The target is a DUF1488 domain-containing protein from Rhizobiaceae: MTLSFPNAARSYDETHMRVRFTGYDGMFEIKCFLSVDVFSGELSPRNATEKAYLAAFDDMRAQILETARRVYKSRPQATILLDRSHFH

The starting design is a 93-residue minibinder: SEEGEAEPEEELRKMSPSEVADRFSKLLRKLVEDEGLDDPEMLEHILRRNFDMFREYAIEDKGKLLEIMKEAVEYLKEKGFDFSELFEELAKE

Modelled complex:
């Protein structure tokens, strides 16, 4: 397993509509981002807040992290952006 | 823009063994002391992945490699995590 996620912290970047999380490959920090469009079929307009997005991230965390590992394995980079297309 | 293109292996190839040791020590302290990592399974994955990367890209001398890993294992033992068996396994590789 190349990419690990020893820190479960995540944060919402409202400007870019992304949830930020951090992975590591060995000693190297890999900046990971999840576009909130992954959740567009699940959240009502009233639940489209930071709290709602972070809760949705937590509920889907295992799948998100595995997707990040797959993307990183195919092309290792210091930054990974995941969007809806990566989850089908 | 802050997105980097450098791969971890390219960075490791530029590092001396002492730089590897220093940076690995700093990583473990950050994760355990600053970020509160307390999951032995995750710590094991971190140790195994870094061992593999150091051996593959940065450190040809097995004695030096094992010295770095032993220091990490000793630090983690001080923090309450016993990786003695893992170290013996890595020493056989």

The site centres on the target's Tyr24 to Phe28, a turn between strands that offers hydrophobic side chains, backbone groups and the acidic Asp25. The binder's first three helices gather around it, and the interface extends to the target's N-terminal loop at Met1, Thr2, Pro6 and Asn7. All structures and binding outcomes here are computed rather than measured. Each variant mutates the binder and is compared with the baseline, the best design so far.

## Variant 1: Leu31Tyr, Arg49Glu

Leu31Tyr with Arg49Glu is predicted to bind far worse. In the baseline, Leu31 in helix 2 rests on the target's Pro6 and Tyr24, while Arg49 in helix 3 touches target Thr2 and forms a salt bridge with Asp25. The variant cannot be placed reliably. Glutamate may repel Asp25 and tyrosine may crowd Pro6, but their effects cannot be separated.

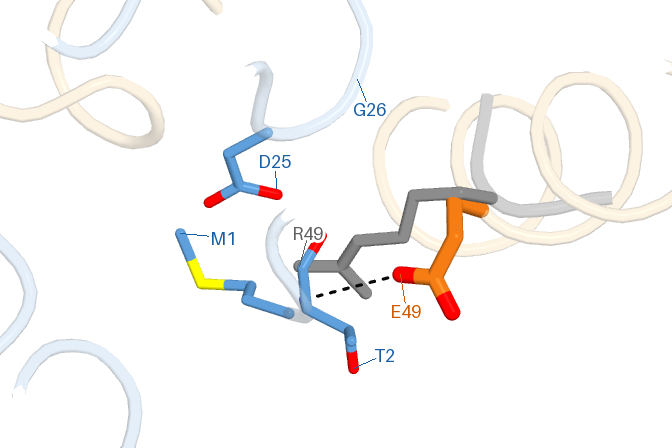
Arg49Glu near target Met1, Thr2, Asp25 and Gly26, with the old side chain gray, the new one orange and target residues blue. Dashes in these pictures mark polar contacts in a single prediction; some don't hold up in repeat predictions, and the text doesn't count them.

## Variant 2: Glu5Ser

Glu5Ser leaves predicted affinity about the same. Neither side chain at this loop position keeps a steady hold on the target, and the baseline stays.

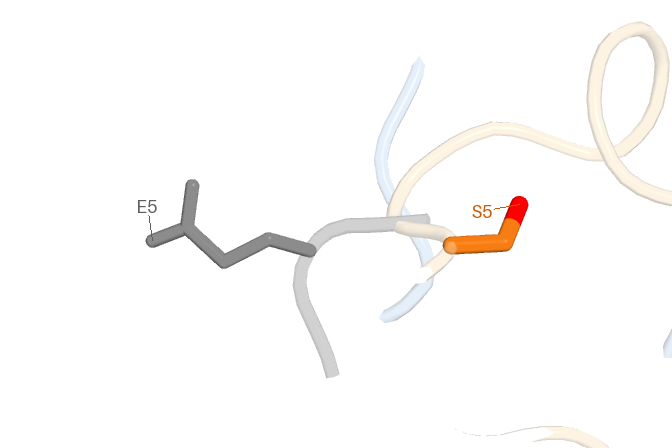
Glu5Ser, with the old binder overlaid on the new pose and no target residue near enough to draw.

## Variant 3: Pro8Ile, Lys30Tyr

Pro8Ile plus Lys30Tyr comes out behind in the prediction. Isoleucine in helix 1 keeps proline's contact with target Phe28, but the binder's Arg23 loses touch with that ring. In helix 2, Lys30's hydrogen bond to target Tyr24 gives way to a tyrosine that only grazes Tyr24 and Asn7. Either mutation could be responsible.

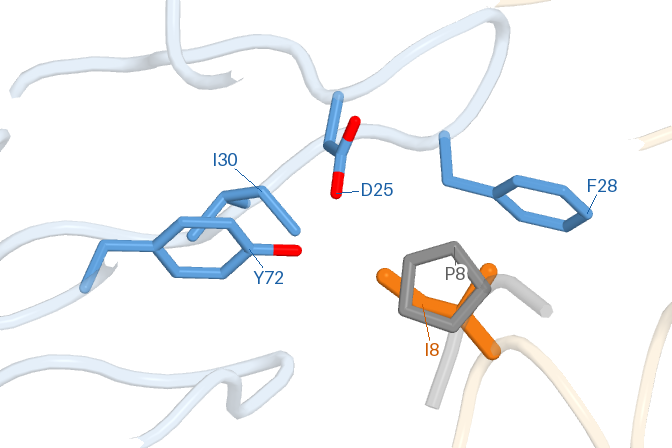
Pro8Ile among target Asp25, Phe28, Ile30 and Tyr72.

## Variant 4: Glu7Asp, Tyr57Phe

The predicted effect of Glu7Asp with Tyr57Phe is neutral. Aspartate settles against target Pro76, which the loop's glutamate only brushes, while position 57 in helix 3 has no lasting contact either way. Neither is kept.

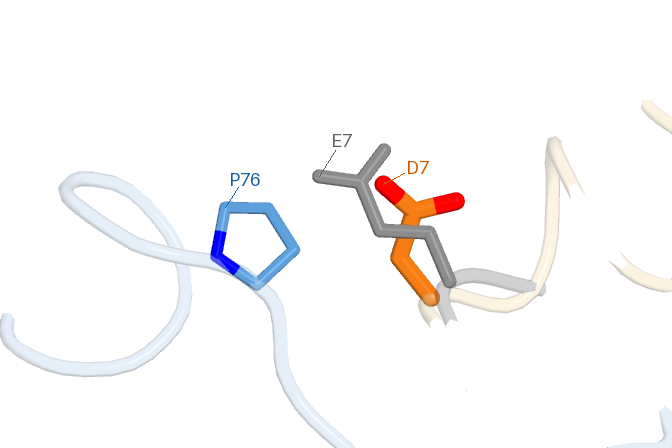
Glu7Asp beside target Pro76.

## Variant 5: Leu27Tyr

Leu27Tyr is predicted to bind about as well as the baseline and is not kept. This helix 2 position still touches target Tyr24 and Met27, and now also meets Gly26 and hydrogen bonds to its backbone. The binder's Leu31 loses contact with Tyr24, possibly cancelling the gain.

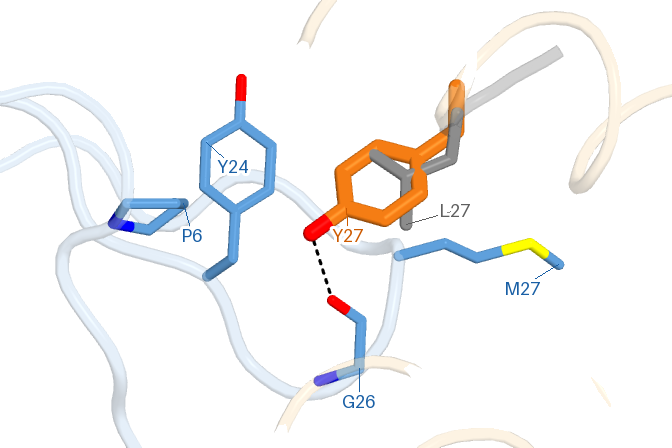
Leu27Tyr with target Pro6, Tyr24, Gly26 and Met27.

## Variant 6: Arg23Val

Arg23Val is expected to reduce affinity. From helix 2, arginine lies against both Met27 and Phe28 of the target, whereas valine reaches only Met27. Arginine's long chain can serve as a packing surface, so reach seems to matter more than hydrophobicity here.

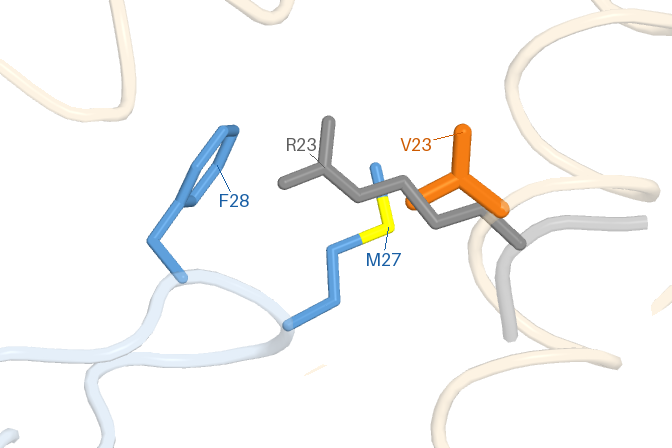
Arg23Val next to target Met27 and Phe28.

## Variant 7: Asn50Thr

Asn50Thr is disfavored by the calculation. Asparagine in helix 3 fits against target Gly26 and Met27 and hydrogen bonds to the Met27 backbone. Threonine keeps the bond but loses the packing. New contacts with the turn from the binder's Ile46 and Arg49 apparently do not compensate.

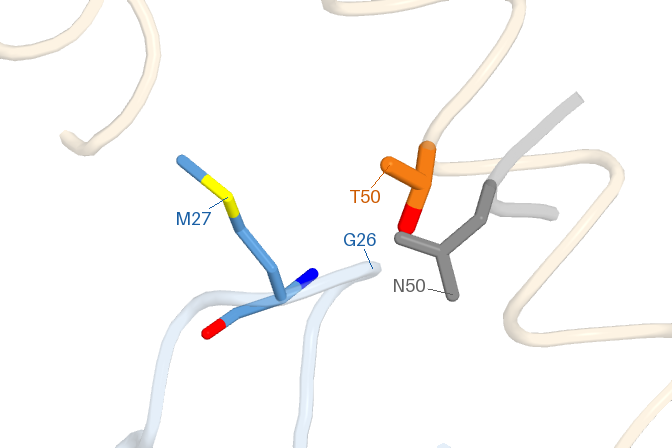
Asn50Thr beside target Gly26 and Met27.

## Variant 8: Glu11Met, Leu12Met

Glu11Met with Leu12Met comes out level in the prediction. Both helix 1 positions still touch target Phe28, and Met12 also reaches target Met27. The extra hydrophobic contact brings no evident benefit, and the baseline stands.

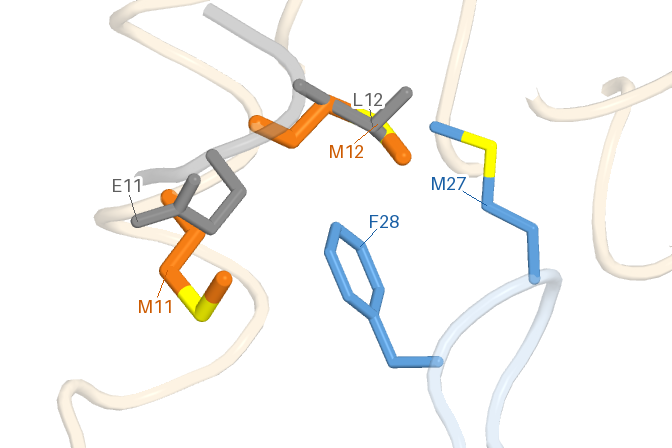
Leu12Met and Glu11Met near target Met27 and Phe28.

## Variant 9: Arg49Tyr, Leu90Phe

Arg49Tyr plus Leu90Phe hardly changes predicted affinity and is not kept. Tyrosine replaces the salt bridge with hydrogen bonds to target Asp25 and the Thr2 backbone, lying against both residues and Gly26. The binder's Glu9 gains target Met1, while its Met53 loses Asp25 and Phe28. Position 90 in helix 5 stays out of the interface. A neutral hydrogen-bond donor can apparently stand in for arginine.

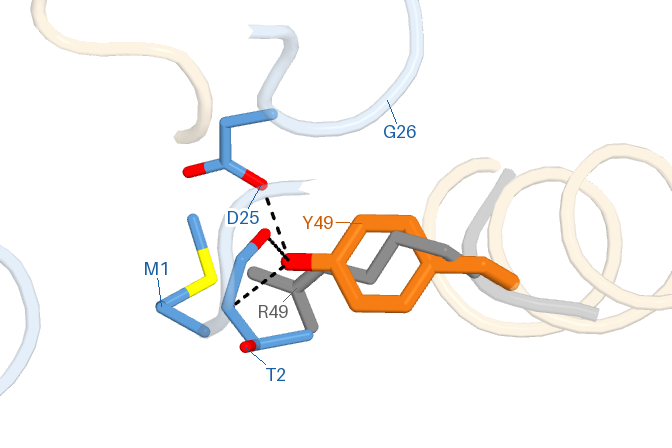
Arg49Tyr with target Met1, Thr2, Asp25 and Gly26.

## Variant 10: Glu7Leu

Glu7Leu is expected to enhance affinity and becomes the baseline. Where glutamate skims target Pro76, leucine nestles against Pro76 and Gln77. A nonpolar side chain probably suits the proline ring, which would also explain why aspartate's contact there gives no gain.

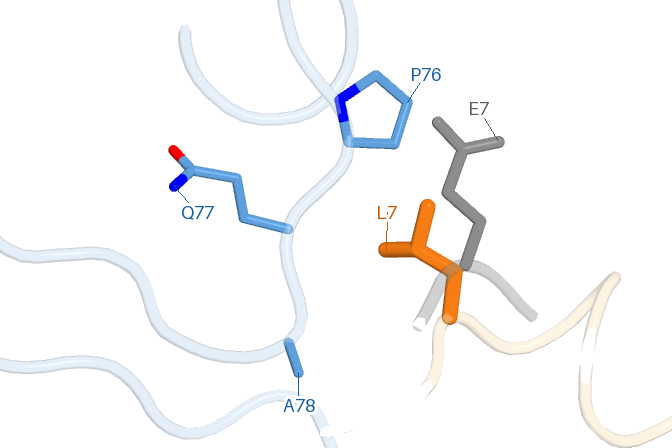
Glu7Leu near target Pro76, Gln77 and Ala78.

## Variant 11: Pro8Val, Lys30Met

Pro8Val with Lys30Met is strongly disfavored by the calculation. In the baseline, Pro8 sits on target Asp25 and Phe28, while Lys30 hydrogen bonds to target Tyr24 and forms a salt bridge with Glu29. Methionine cannot replace those polar interactions, and valine may alter helix 1, but without a dependable pose both explanations remain guesses.

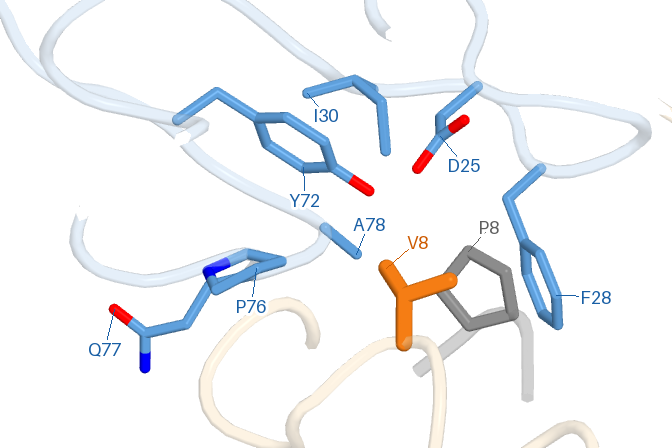
Pro8Val with target Asp25, Phe28, Ile30, Tyr72, Pro76, Gln77 and Ala78.

## Variant 12: Glu11Gln, Ser16Thr

Glu11Gln plus Ser16Thr comes out ahead in the prediction, and both join Glu7Leu in the baseline. Glutamine touches target Phe28 just as glutamate does, and loop position 16 has no steady contact before or after. The contacts do not explain this gain.

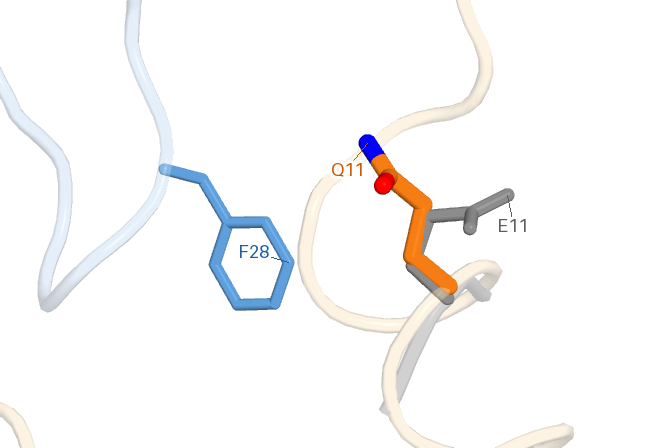
Glu11Gln beside target Phe28.

## Variant 13: Glu5Arg, Arg49Ala

The predicted effect of Glu5Arg with Arg49Ala is strongly negative. In this baseline Glu5 forms a salt bridge with target Lys31, so arginine puts like charges together. Ala49 gives up target Thr2 and the Asp25 salt bridge, scarcely reaching Gly26, and the binder's His45 loses target Met1. Both mutations plausibly contribute.

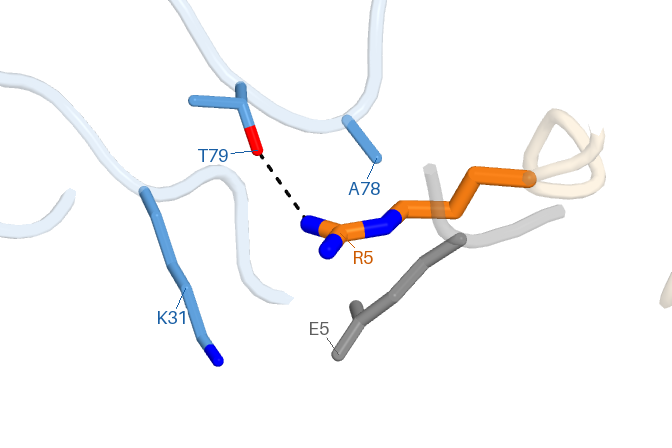
Glu5Arg near target Lys31, Ala78 and Thr79.

## Variant 14: Glu2Ile

Glu2Ile makes little difference to predicted binding and is not kept. The loop's glutamate grazes target Thr79, while isoleucine lies against Arg18, Phe33 and Thr79. Contacts so near a chain end may be too mobile to help.

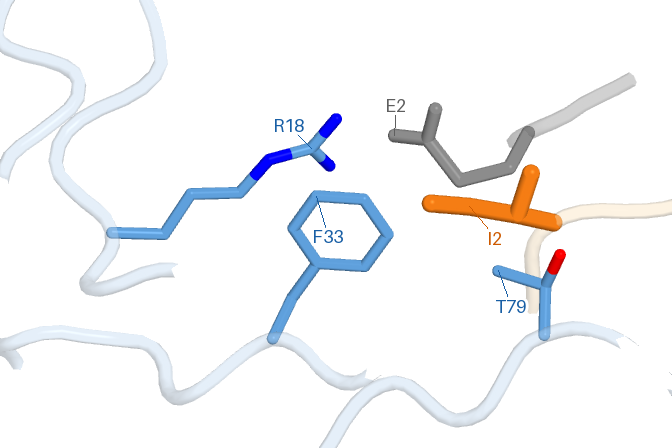
Glu2Ile among target Arg18, Phe33 and Thr79.

## Variant 15: Leu27Phe, Glu35Asp

Leu27Phe with Glu35Asp is predicted to bind better, and both helix 2 mutations enter the baseline. Phenylalanine adds target Gly26 to leucine's contacts with Tyr24 and Met27. Aspartate keeps the hydrogen bond to target Asn7 and also packs against it. The binder's Ile46 gains target Pro6, while its Met15 loses Met27 and its Lys30 loses the bond to Tyr24. A flat ring may suit the exposed glycine backbone, but tyrosine there is neutral, so neither mutation earns sole credit.

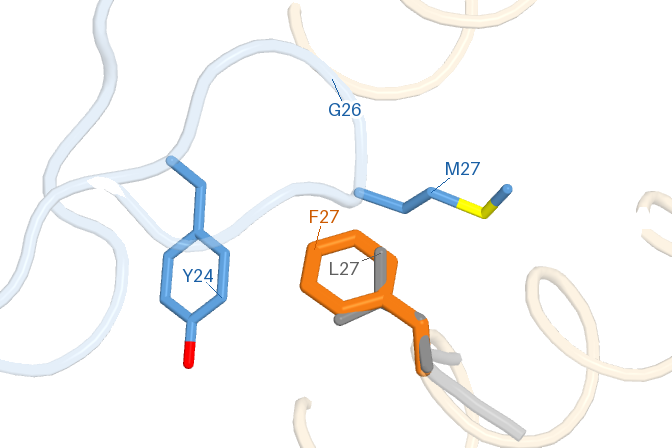
Leu27Phe with target Tyr24, Gly26 and Met27.

## Variant 16: Asn50Val

Asn50Val is expected to reduce affinity sharply, and no trustworthy pose emerges. Valine's side chain cannot make asparagine's hydrogen bond to the target's Met27 backbone. Similarly shaped threonine keeps that bond and suffers less, suggesting that both the bond and asparagine's fit against the turn matter.

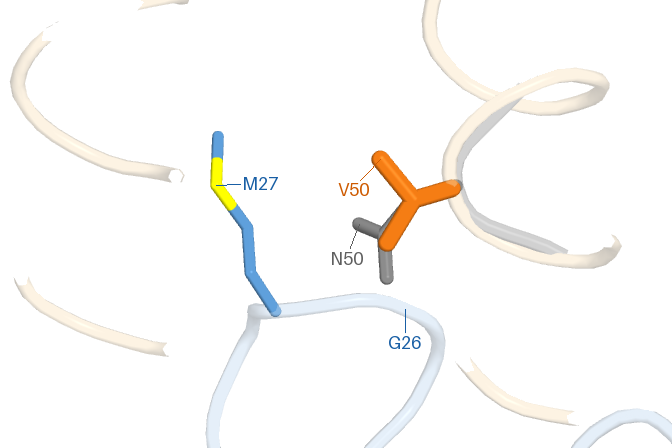
Asn50Val, overlaid on the earlier design's pose, beside target Gly26 and Met27.

## The resulting design

The best design carries Glu7Leu, Glu11Gln, Ser16Thr, Leu27Phe and Glu35Asp. It has a confidently modelled interface and is predicted to bind far better than the start.

Its sequence is: SEEGEALPEEQLRKMTPSEVADRFSKFLRKLVEDDGLDDPEMLEHILRRNFDMFREYAIEDKGKLLEIMKEAVEYLKEKGFDFSELFEELAKE

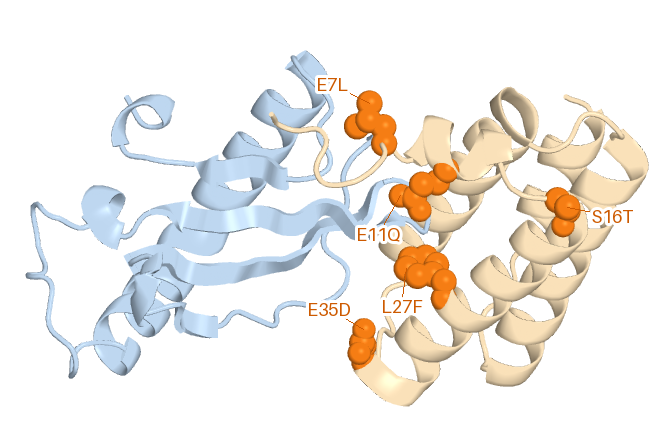
The final complex, with the target pale blue, the binder pale orange and side chains that differ from the start as orange spheres.

The predictions favor a binder that encloses the target's Met27 and Phe28. The binder's Pro8, Gln11, Leu12, Met15 and Met53 surround Phe28, its Phe24, Phe27 and Phe54 cover Met27, and its long Arg23 spans both. Within that packing, they favor asparagine at 50 for the Met27 backbone and a long hydrogen-bond donor at 49, arginine or tyrosine, for target Asp25. At the edges, the favored design sets Leu7 on target Pro76, Asp35 on target Asn7, and nonpolar Leu31, Leu37, Met42 and Ile46 around target Pro6.

The calculations argue against short branched side chains at binder positions 23 and 50. Less certainly, since these mutations come in pairs, they also argue against glutamate or alanine at 49, tyrosine at 31, a positive charge facing target Lys31, and replacing the binder's Pro8 and Lys30 together.